A lysine on a helix of the circadian clock protein KaiB, from an Omnitrophica bacterium, sits at the centre of this site, touched by both CDR1 and CDR2 of the starting nanobody. All structures here are predicted, and every change in binding is computed from them rather than measured.

The target sequence: MSTKTMDTTRFQLTLYIAGESSTSEVAVANLKKIEEAFGEEVSVQVLDIEADPEIAERDGINISPTLVRNQPLPVRKLIGDLSNHEKVIKFLKKE

The starting nanobody: QVQLVESGGGLVQAGGSLRLSCAASGRTSYILAMGWFRQAPGKERDIVAAIGLSSGRTYYADSVKGRFTISRDNAKNTVYLQMNSLKPEDTAVYYCNASASTSITESTSDSWGQGTQVTVSS

A model of the two together, with the target as the first chain:
Amino acid sequence: MSTKTMDTTRFQLTLYIAGESSTSEVAVANLKKIEEAFGEEVSVQVLDIEADPEIAERDGINISPTLVRNQPLPVRKLIGDLSNHEKVIKFLKKE
Amino acid sequence: QVQLVESGGGLVQAGGSLRLSCAASGRTSYILAMGWFRQAPGKERDIVAAIGLSSGRTYYADSVKGRFTISRDNAKNTVYLQMNSLKPEDTAVYYCNASASTSITESTSDSWGQGTQVTVSS
């Protein structure tokens, strides 16, 4: 039981990418900078919809890269490579 | 792909210290967190400690809090586990883990090292 816990972090983000392209690398690099600058605890993950196409349909992702705020509710989505870190962080912190 | 190379395991007396290292190479741009799991004979593999590579936030299993410290050197793509006040219960194979998630939950997409044995004698 000790290795499997529910993630209870207030902010939970998923970045959807399509393959290991330069576009994906830019988005992931920006996500890392956003995480570093976020100012509070945030849980992040990267999912590759090219590696697992069922994820795209399940989660309603038809454009990549897309960043989803899974928590807090409501779910919010942001399309693009996340280049404007300040605007992304402001968007993610909206209620 | 990501390759993880562990080092630093060995035999030590109870109360002693060891420092484990894990160097990542390959497609490391997608790694968001690294950590250590351990598995004793006949037991399930359990998380020991983890660190977010961007945030620097750490997690420790209750059994190791105050005794173990995880740290990172992002320039070298390396994480370290300083293990102090070692107990016989800490005896296990320690595995380095690299993940595209900062959650402490195992994923099938994670990368794993081959393991390094830590043996703590009484």
């Amino acid at each position: 039981m000790s290795t499997k816990t529910m993630d209870t972090t207030r902010f939970q983000l998923t970045l959807y990418i399509a393959g290991e392209s330069s576009t994906s690398e830019v988005a992931v690099a920006n996500l890392k900078k956003i995480e570093e600058a976020f100012g509070e605890e945030v849980s992040v993950q990267v999912l590759d919809i090219e590696a697992d196409p069922e994820i795209a349909e399940r989660d309603g992702i038809n454009i990549s890269p897309t960043l989803v705020r899974n928590q807090p509710l409501p779910v919010r989505k942001l399309i693009g490579d996340l280049s404007n870190h300040e605007k992304v962080i402001k968007f993610l912190k909206k209620e | 792909q990501v390759q993880l190379v562990e080092s630093g395991g060995g035999l030590v007396q109870a109360g002693g210290s060891l420092r484990l290292s894990c160097a990542a190479s390959g497609r490391t741009s997608y790694i968001l967190a690294m950590g250590w799991f351990r598995q004793a004979p006949g037991k399930e593999r359990d998380i020991v400690a983890a660190i977010g590579l961007s945030s620097g936030r750490t997690y420790y299993a209750d059994s190791v809090k105050g005794r173990f410290t995880i740290s990172r050197d992002n320039a070298k793509n390396t994480v370290y586990l300083q293990m102090n006040s070692l107990k016989p219960e800490d005896t296990a194979v320690y595995y380095c883990n690299a993940s595209a998630s900062t959650s402490i939950t195992e994923s099938t997409s994670d990368s794993w090292g081959q393991g390094t044995q830590v043996t703590v004698s009484s």

Numbering is sequential along each chain, with no antibody scheme. That lysine, KaiB Lys32, hydrogen-bonds to the backbone of binder Ser29 and lies against binder Leu32 and Ser54. Nearby, binder Tyr30 covers a patch around target Ile17 and Val28, and binder Arg27 forms a salt bridge with target Glu20. In CDR3, Ala100 and Thr102 pair backbone to backbone with a KaiB strand, at Val46 and Val44 respectively.

S54F+G56S underperforms the starting design in silico by a wide margin. Binder Ser54, in CDR2, rests against target Lys32 and Glu35, while Gly56 has no regular partner. The mutant cannot be placed reliably on KaiB, so there are no new contacts to explain the loss. The starting design remains the incumbent.

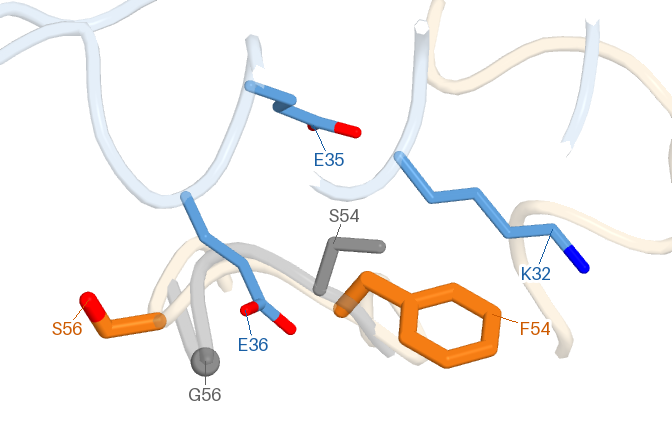
S54F+G56S beside target Lys32, Glu35 and Glu36, with old side chains in gray, new ones in orange and target residues in blue. Only one of the repeated predictions is pictured each time, with dashes for its possible hydrogen bonds; the text counts only contacts that most of the models share.

L32F+G56S+A100S is expected to be a stronger binder and becomes the incumbent. In CDR1, Phe32 keeps the leucine's contacts with target Lys32, Val44 and Val46, gives up Gln45 and reaches Val28 and Leu31, plausibly filling the hydrophobic space between helix and strand. Binder Ser100 retains the backbone pairing and adds a side-chain hydrogen bond to the backbone of target Val46; Ser56 stays unengaged. New hydrogen bonds also link binder Ile31, Ser55 and Ser101 to KaiB, though Arg57 leaves target Glu41. No single edit can take the credit.

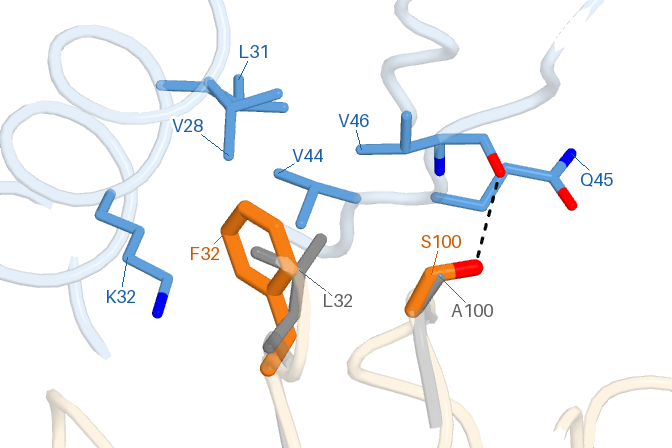
L32F+A100S with target Val28, Leu31, Lys32 and Val44 through Val46.

T102S+E106D underperforms the incumbent in silico. At CDR3 position 102, serine preserves the hydrogen bonds to target Val44 but, lacking threonine's methyl, loses the packing against Val44 and Glu35. Binder Ser55 also loses its hydrogen bond to that glutamate. Neither acid at binder position 106 holds a contact, though that does not clear E106D of blame.

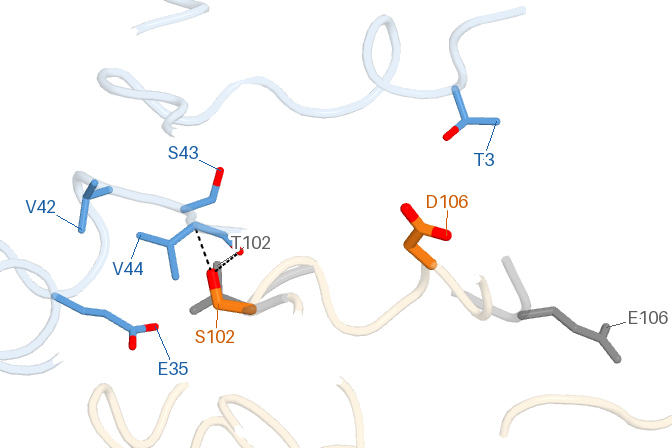
T102S+E106D with target Thr3, Glu35 and Val42 through Val44.

With I31Q+S100V, a much weaker binder is expected. Binder Ile31 bonds to target Lys32 through its backbone, and Ser100 uses both backbone and hydroxyl on target Val46. Valine removes that hydroxyl and adds a branched side chain beside the strand, but without a trustworthy model of the complex the cause stays open.

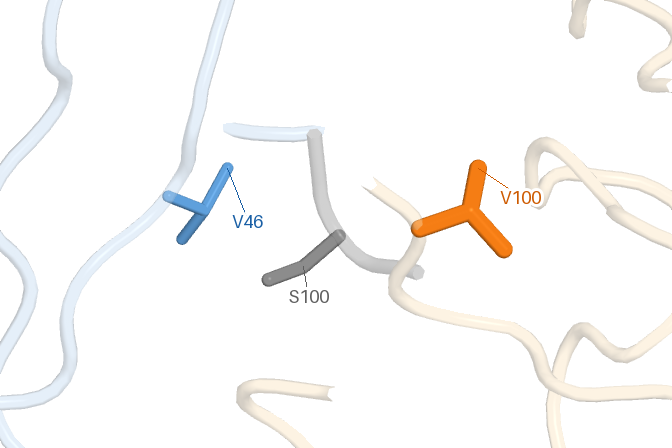
S100V laid onto the incumbent's pose, beside target Val46.

G52S+E106D falls far below the incumbent in silico. CDR2 position 52, previously out of contact, now just grazes target Glu35, and binder Asp106 has no partner. The nanobody shifts on its site: its Ser55 and Thr102 lose their hold on target Glu35, and its Arg57 leaves target Glu40. That movement probably accounts for the loss, whichever edit triggers it.

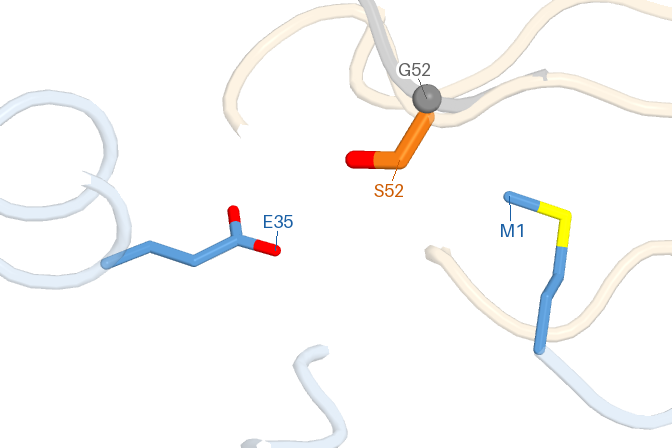
G52S with target Met1 and Glu35.

Y30F+S54G+T105I is predicted to bind much more weakly. Binder Phe30 covers target Ile17, Glu25 and Val28 as the tyrosine does, position 54 remains marginal, and Ile105 gains target Thr5. Binder Arg57 trades target Glu40 for a salt bridge with Glu41, while packing on target Glu35 passes from binder Thr102 to Ser55. These modest exchanges do not explain so large a drop.

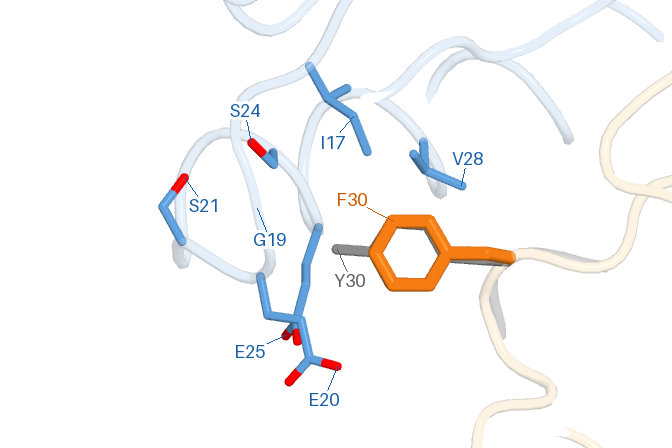
Y30F among target Ile17, Glu20, Ser24, Glu25 and Val28.

I31K+S54Q+S103L, an edit in each CDR, underperforms badly in silico. In the incumbent, Ile31 makes its backbone bond to target Lys32, Ser54 skims the helix, and Ser103 skims target Asp7 and Ser43. A new lysine near Lys32 could be repelled, or the larger side chains could crowd the interface, but no convincing pose emerges to test either idea.

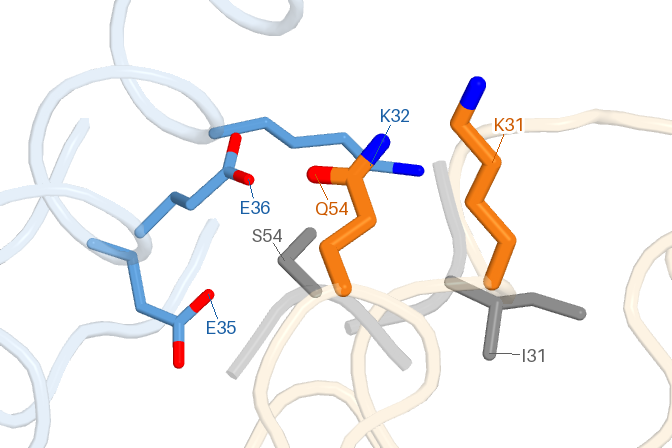
I31K+S54Q laid onto the incumbent's pose, with target Lys32, Glu35 and Glu36.

The mutant S54F+S107D is expected to be a weaker binder. Its Phe54 turns a glancing approach to target Lys32, Glu35 and Glu36 into real packing, while Asp107, like the serine, finds no partner. However, binder Ile31 and Ser55 lose their hydrogen bonds to the helix, and Tyr30 slips off target Glu25. In this setting the new packing seems not to repay those losses.

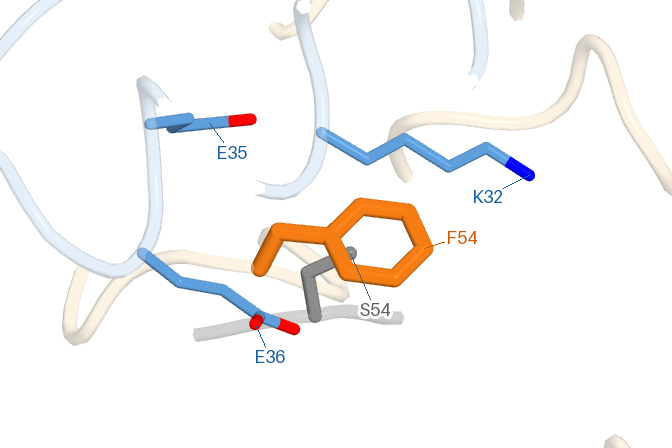
S54F against target Lys32, Glu35 and Glu36.

T102S+I104L outperforms the incumbent in silico, and both edits are carried forward. Binder Ser102 again gives up threonine's packing and keeps the bonds to target Val44, but this time it also hydrogen-bonds to target Glu35. Binder Ser55 switches from bonding that glutamate to packing against it, and Ser103 settles on target Asp7. Position 104 has no steady contact before or after. Since T102S loses alongside E106D, the companion edit appears to matter, perhaps through loop shape.

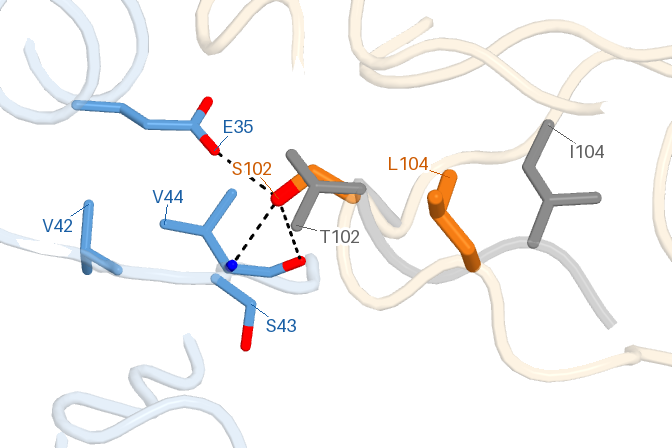
T102S+I104L with target Glu35 and Val42 through Val44.

For S55G+T105R+E106A, the prediction is weaker binding. Glycine removes the side chain that binder Ser55 lays against target Glu35. In CDR3, Arg105 loses even threonine's light touch on target Thr5 and Asp7, position 106 remains unengaged, and Ser103 comes off Asp7. Binder Arg57 regains target Glu40, apparently too little to compensate.

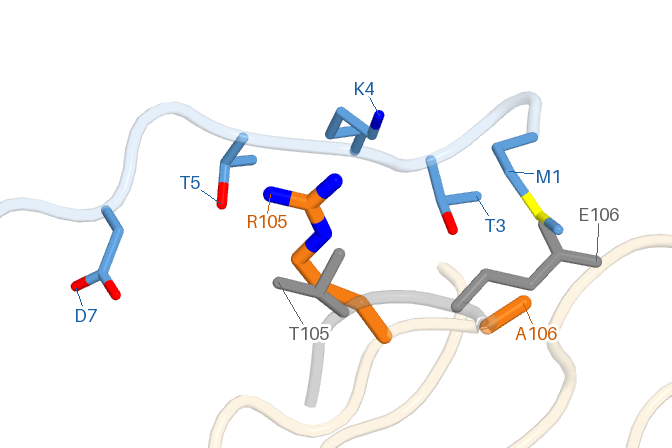
T105R+E106A with target Met1, Thr3, Lys4, Thr5 and Asp7.

S100Y+S103T underperforms in silico. Binder Tyr100 keeps the backbone pairing with target Val46, leans on that valine and hydrogen-bonds to target Glu20, but gives up serine's side-chain bond to the strand. Binder Thr103 only brushes target Asp7, where serine sits snugly. The contacts lost may be worth more than those gained.

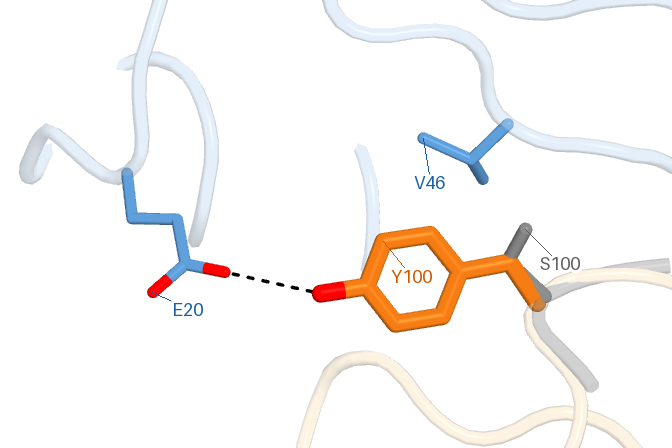
S100Y with target Glu20 and Val46.

Y30W+F32D is expected to be a far weaker binder, and yields no dependable pose. The incumbent's Tyr30 lies on target Ile17, Glu20 and Val28, and its Phe32 sits among mostly aliphatic side chains. Burying aspartate's charge there would probably be costly, and tryptophan may also be too large for the tyrosine's place.

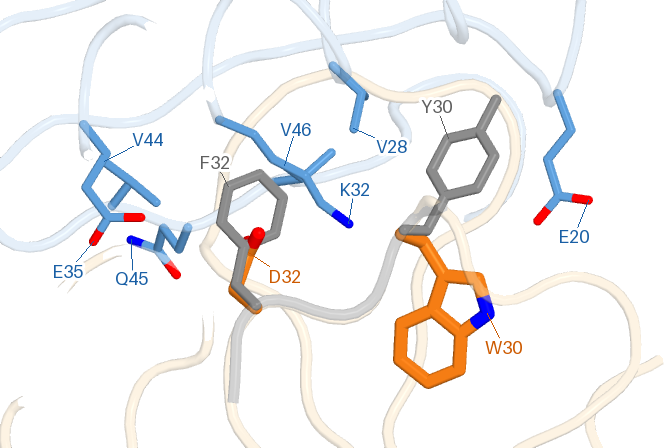
Y30W+F32D laid onto the incumbent's pose, with target Glu20, Val28, Lys32, Val44 and Val46.

In silico, R27L+S100Y underperforms by a large margin. Leucine at CDR1 position 27 loses arginine's salt bridge and packing with target Glu20, and binder Tyr100 retains only the backbone pairing with target Val46. Binder Arg45 and Arg57 pick up target Met1 and Glu40, respectively. The drop exceeds that of S100Y+S103T, suggesting that the salt bridge matters, though R27L is not isolated.

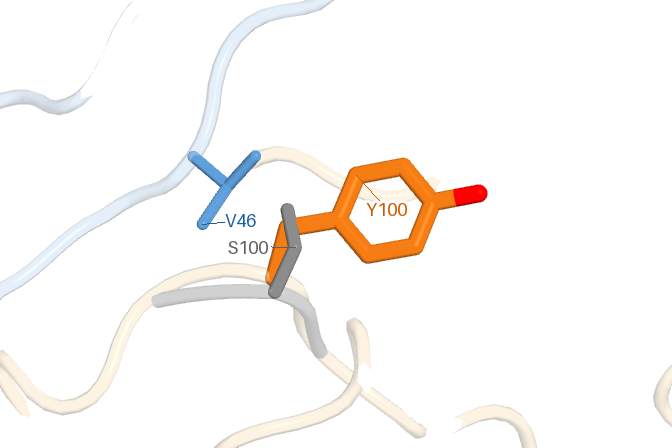
S100Y beside target Val46.

S29V+Y30T gives a much weaker predicted binder. Binder Ser29 holds target Lys32 through its backbone, which valine could in principle still do, but threonine can hardly span target Ile17, Glu20 and Val28 as the tyrosine ring does. Lost coverage is a reasonable guess, since the mutant's placement is too uncertain to read.

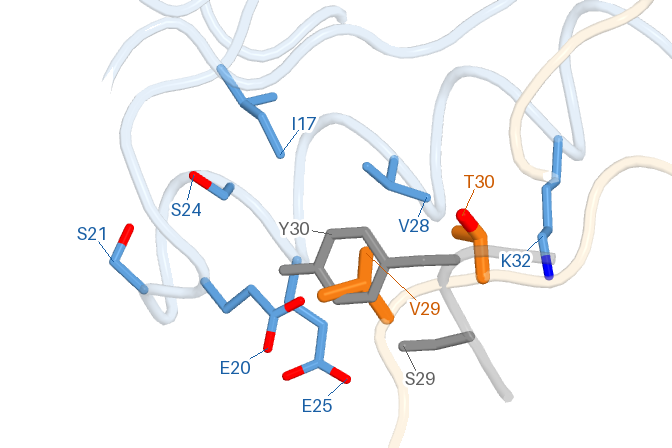
S29V+Y30T laid onto the incumbent's pose, with target Ile17, Glu20, Val28 and Lys32.

Y30P+E106S underperforms heavily in silico. Proline takes the same ring off target Ile17, Glu20 and Val28 and constrains the CDR1 backbone, whereas binder Glu106 has no steady contact to lose. That makes Y30P the likelier cause, although there is no credible complex to confirm it.

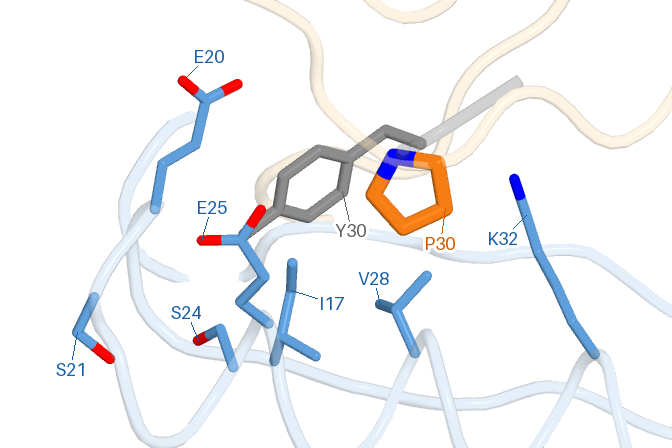
Y30P laid onto the incumbent's pose, with target Ile17, Glu20, Val28 and Lys32.

F32L+S100A+S102T, which restores three starting residues, is expected to bind far more weakly. Binder Leu32 regains target Gln45 but no longer reaches Val28 or Leu31. In CDR3, Ala100 loses the hydroxyl bond to target Val46, Thr102 makes none to target Glu35, and Ser101 and Ser103 release target Val44 and Asp7. The backbone pairing survives, so the incumbent's advantage seems to depend on these side chains as a group.

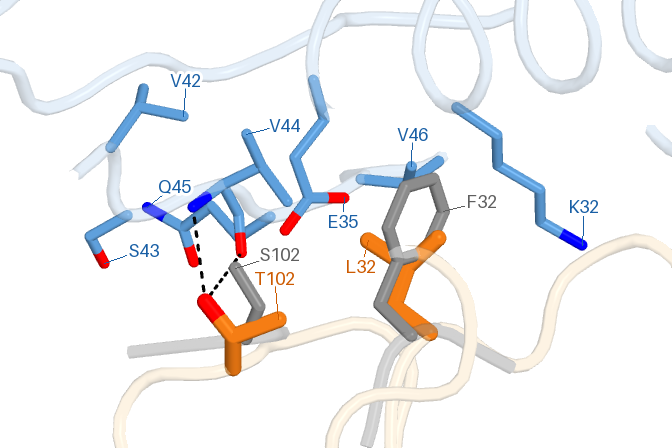
F32L+S102T with target Lys32, Glu35 and Val42 through Val46.

G52S+S54F outperforms in silico and takes over as the incumbent. Binder Ser52 hydrogen-bonds to target Glu35, where glycine offers nothing. Phe54 extends serine's packing on that glutamate to target Lys32 and Glu36, and makes a backbone-to-backbone bond with Glu36. Binder Arg57 and Thr105 gain target Thr9 and Asp7, while Ile31 loses its bond to Lys32. Both edits appear earlier in losing mutants, so they may need each other, the altered CDR3, or simply freedom from their earlier companions.

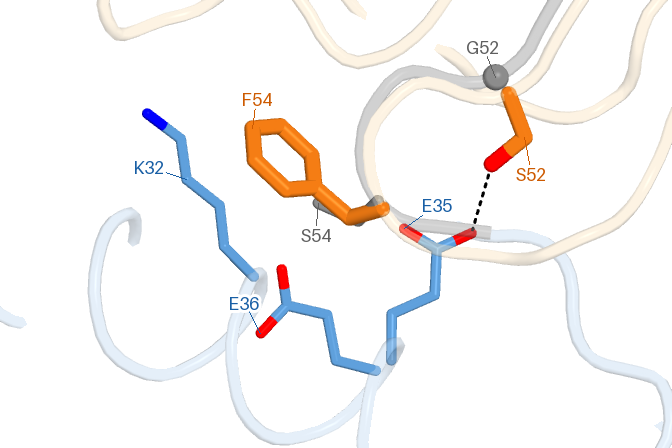
G52S+S54F with target Lys32, Glu35 and Glu36.

F32N+F54S+E106N is expected to be a much weaker binder. Asparagine puts a polar amide in the hydrophobic seat of binder Phe32, and serine takes the Phe54 ring off the helix. Binder Glu106, by now paired through its backbone with target Lys4, changes too. Losing both rings is the probable cause, but the mutant has no reliable pose to inspect.

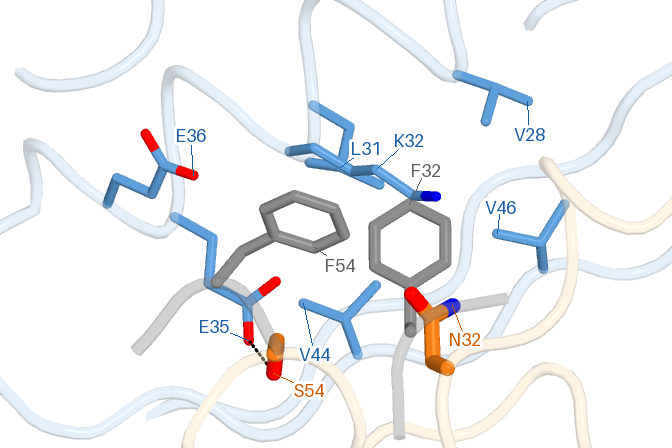
F32N+F54S laid onto the incumbent's pose, with target Val28, Leu31, Lys32, Glu35, Glu36, Val44 and Val46.

The best design overall carries L32F+G52S+S54F+G56S+A100S+T102S+I104L. It far outperforms the starting nanobody in silico, and its interface is predicted with confidence.

Its sequence: QVQLVESGGGLVQAGGSLRLSCAASGRTSYIFAMGWFRQAPGKERDIVAAISLFSSRTYYADSVKGRFTISRDNAKNTVYLQMNSLKPEDTAVYYCNASSSSSLTESTSDSWGQGTQVTVSS

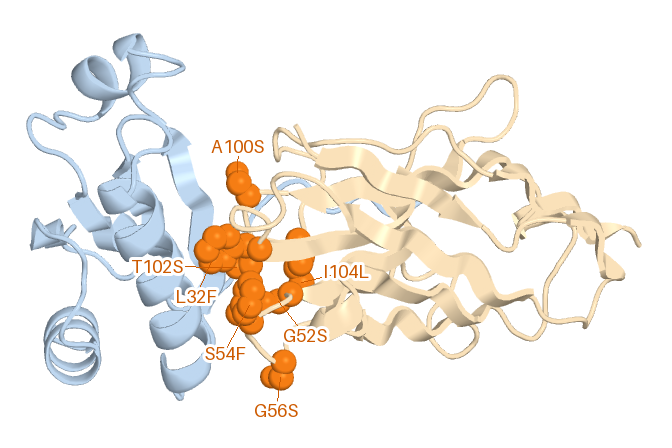
The final complex, with KaiB in pale blue, the nanobody in pale orange and the side chains that differ from the start as orange spheres.

The predictions favor a binder that grips KaiB's helix and neighbouring strand together. In CDR1, that means phenylalanine at 32 among target Val28, Leu31, Val44 and Val46, tyrosine at 30 over target Ile17 and Val28, and arginine at 27 facing target Glu20. In CDR3, they favor serines at 100 to 102, whose small hydroxyl side chains supplement the backbone pairing with target Val44 and Val46, while the residues that follow lie along the target's N-terminal loop. Target Glu35 is best served by hydrogen bonds from binder Ser52 and Ser102, with Phe54 lying on the helix alongside; these three are favored as a set, since each also occurs in a losing combination.

The predictions disfavor mutants that put a polar or charged residue at binder position 32, replace Tyr30, remove the Arg27 salt bridge or enlarge Ser100. All of these changes come with other edits, so they are best read as patterns to avoid rather than as separate effects.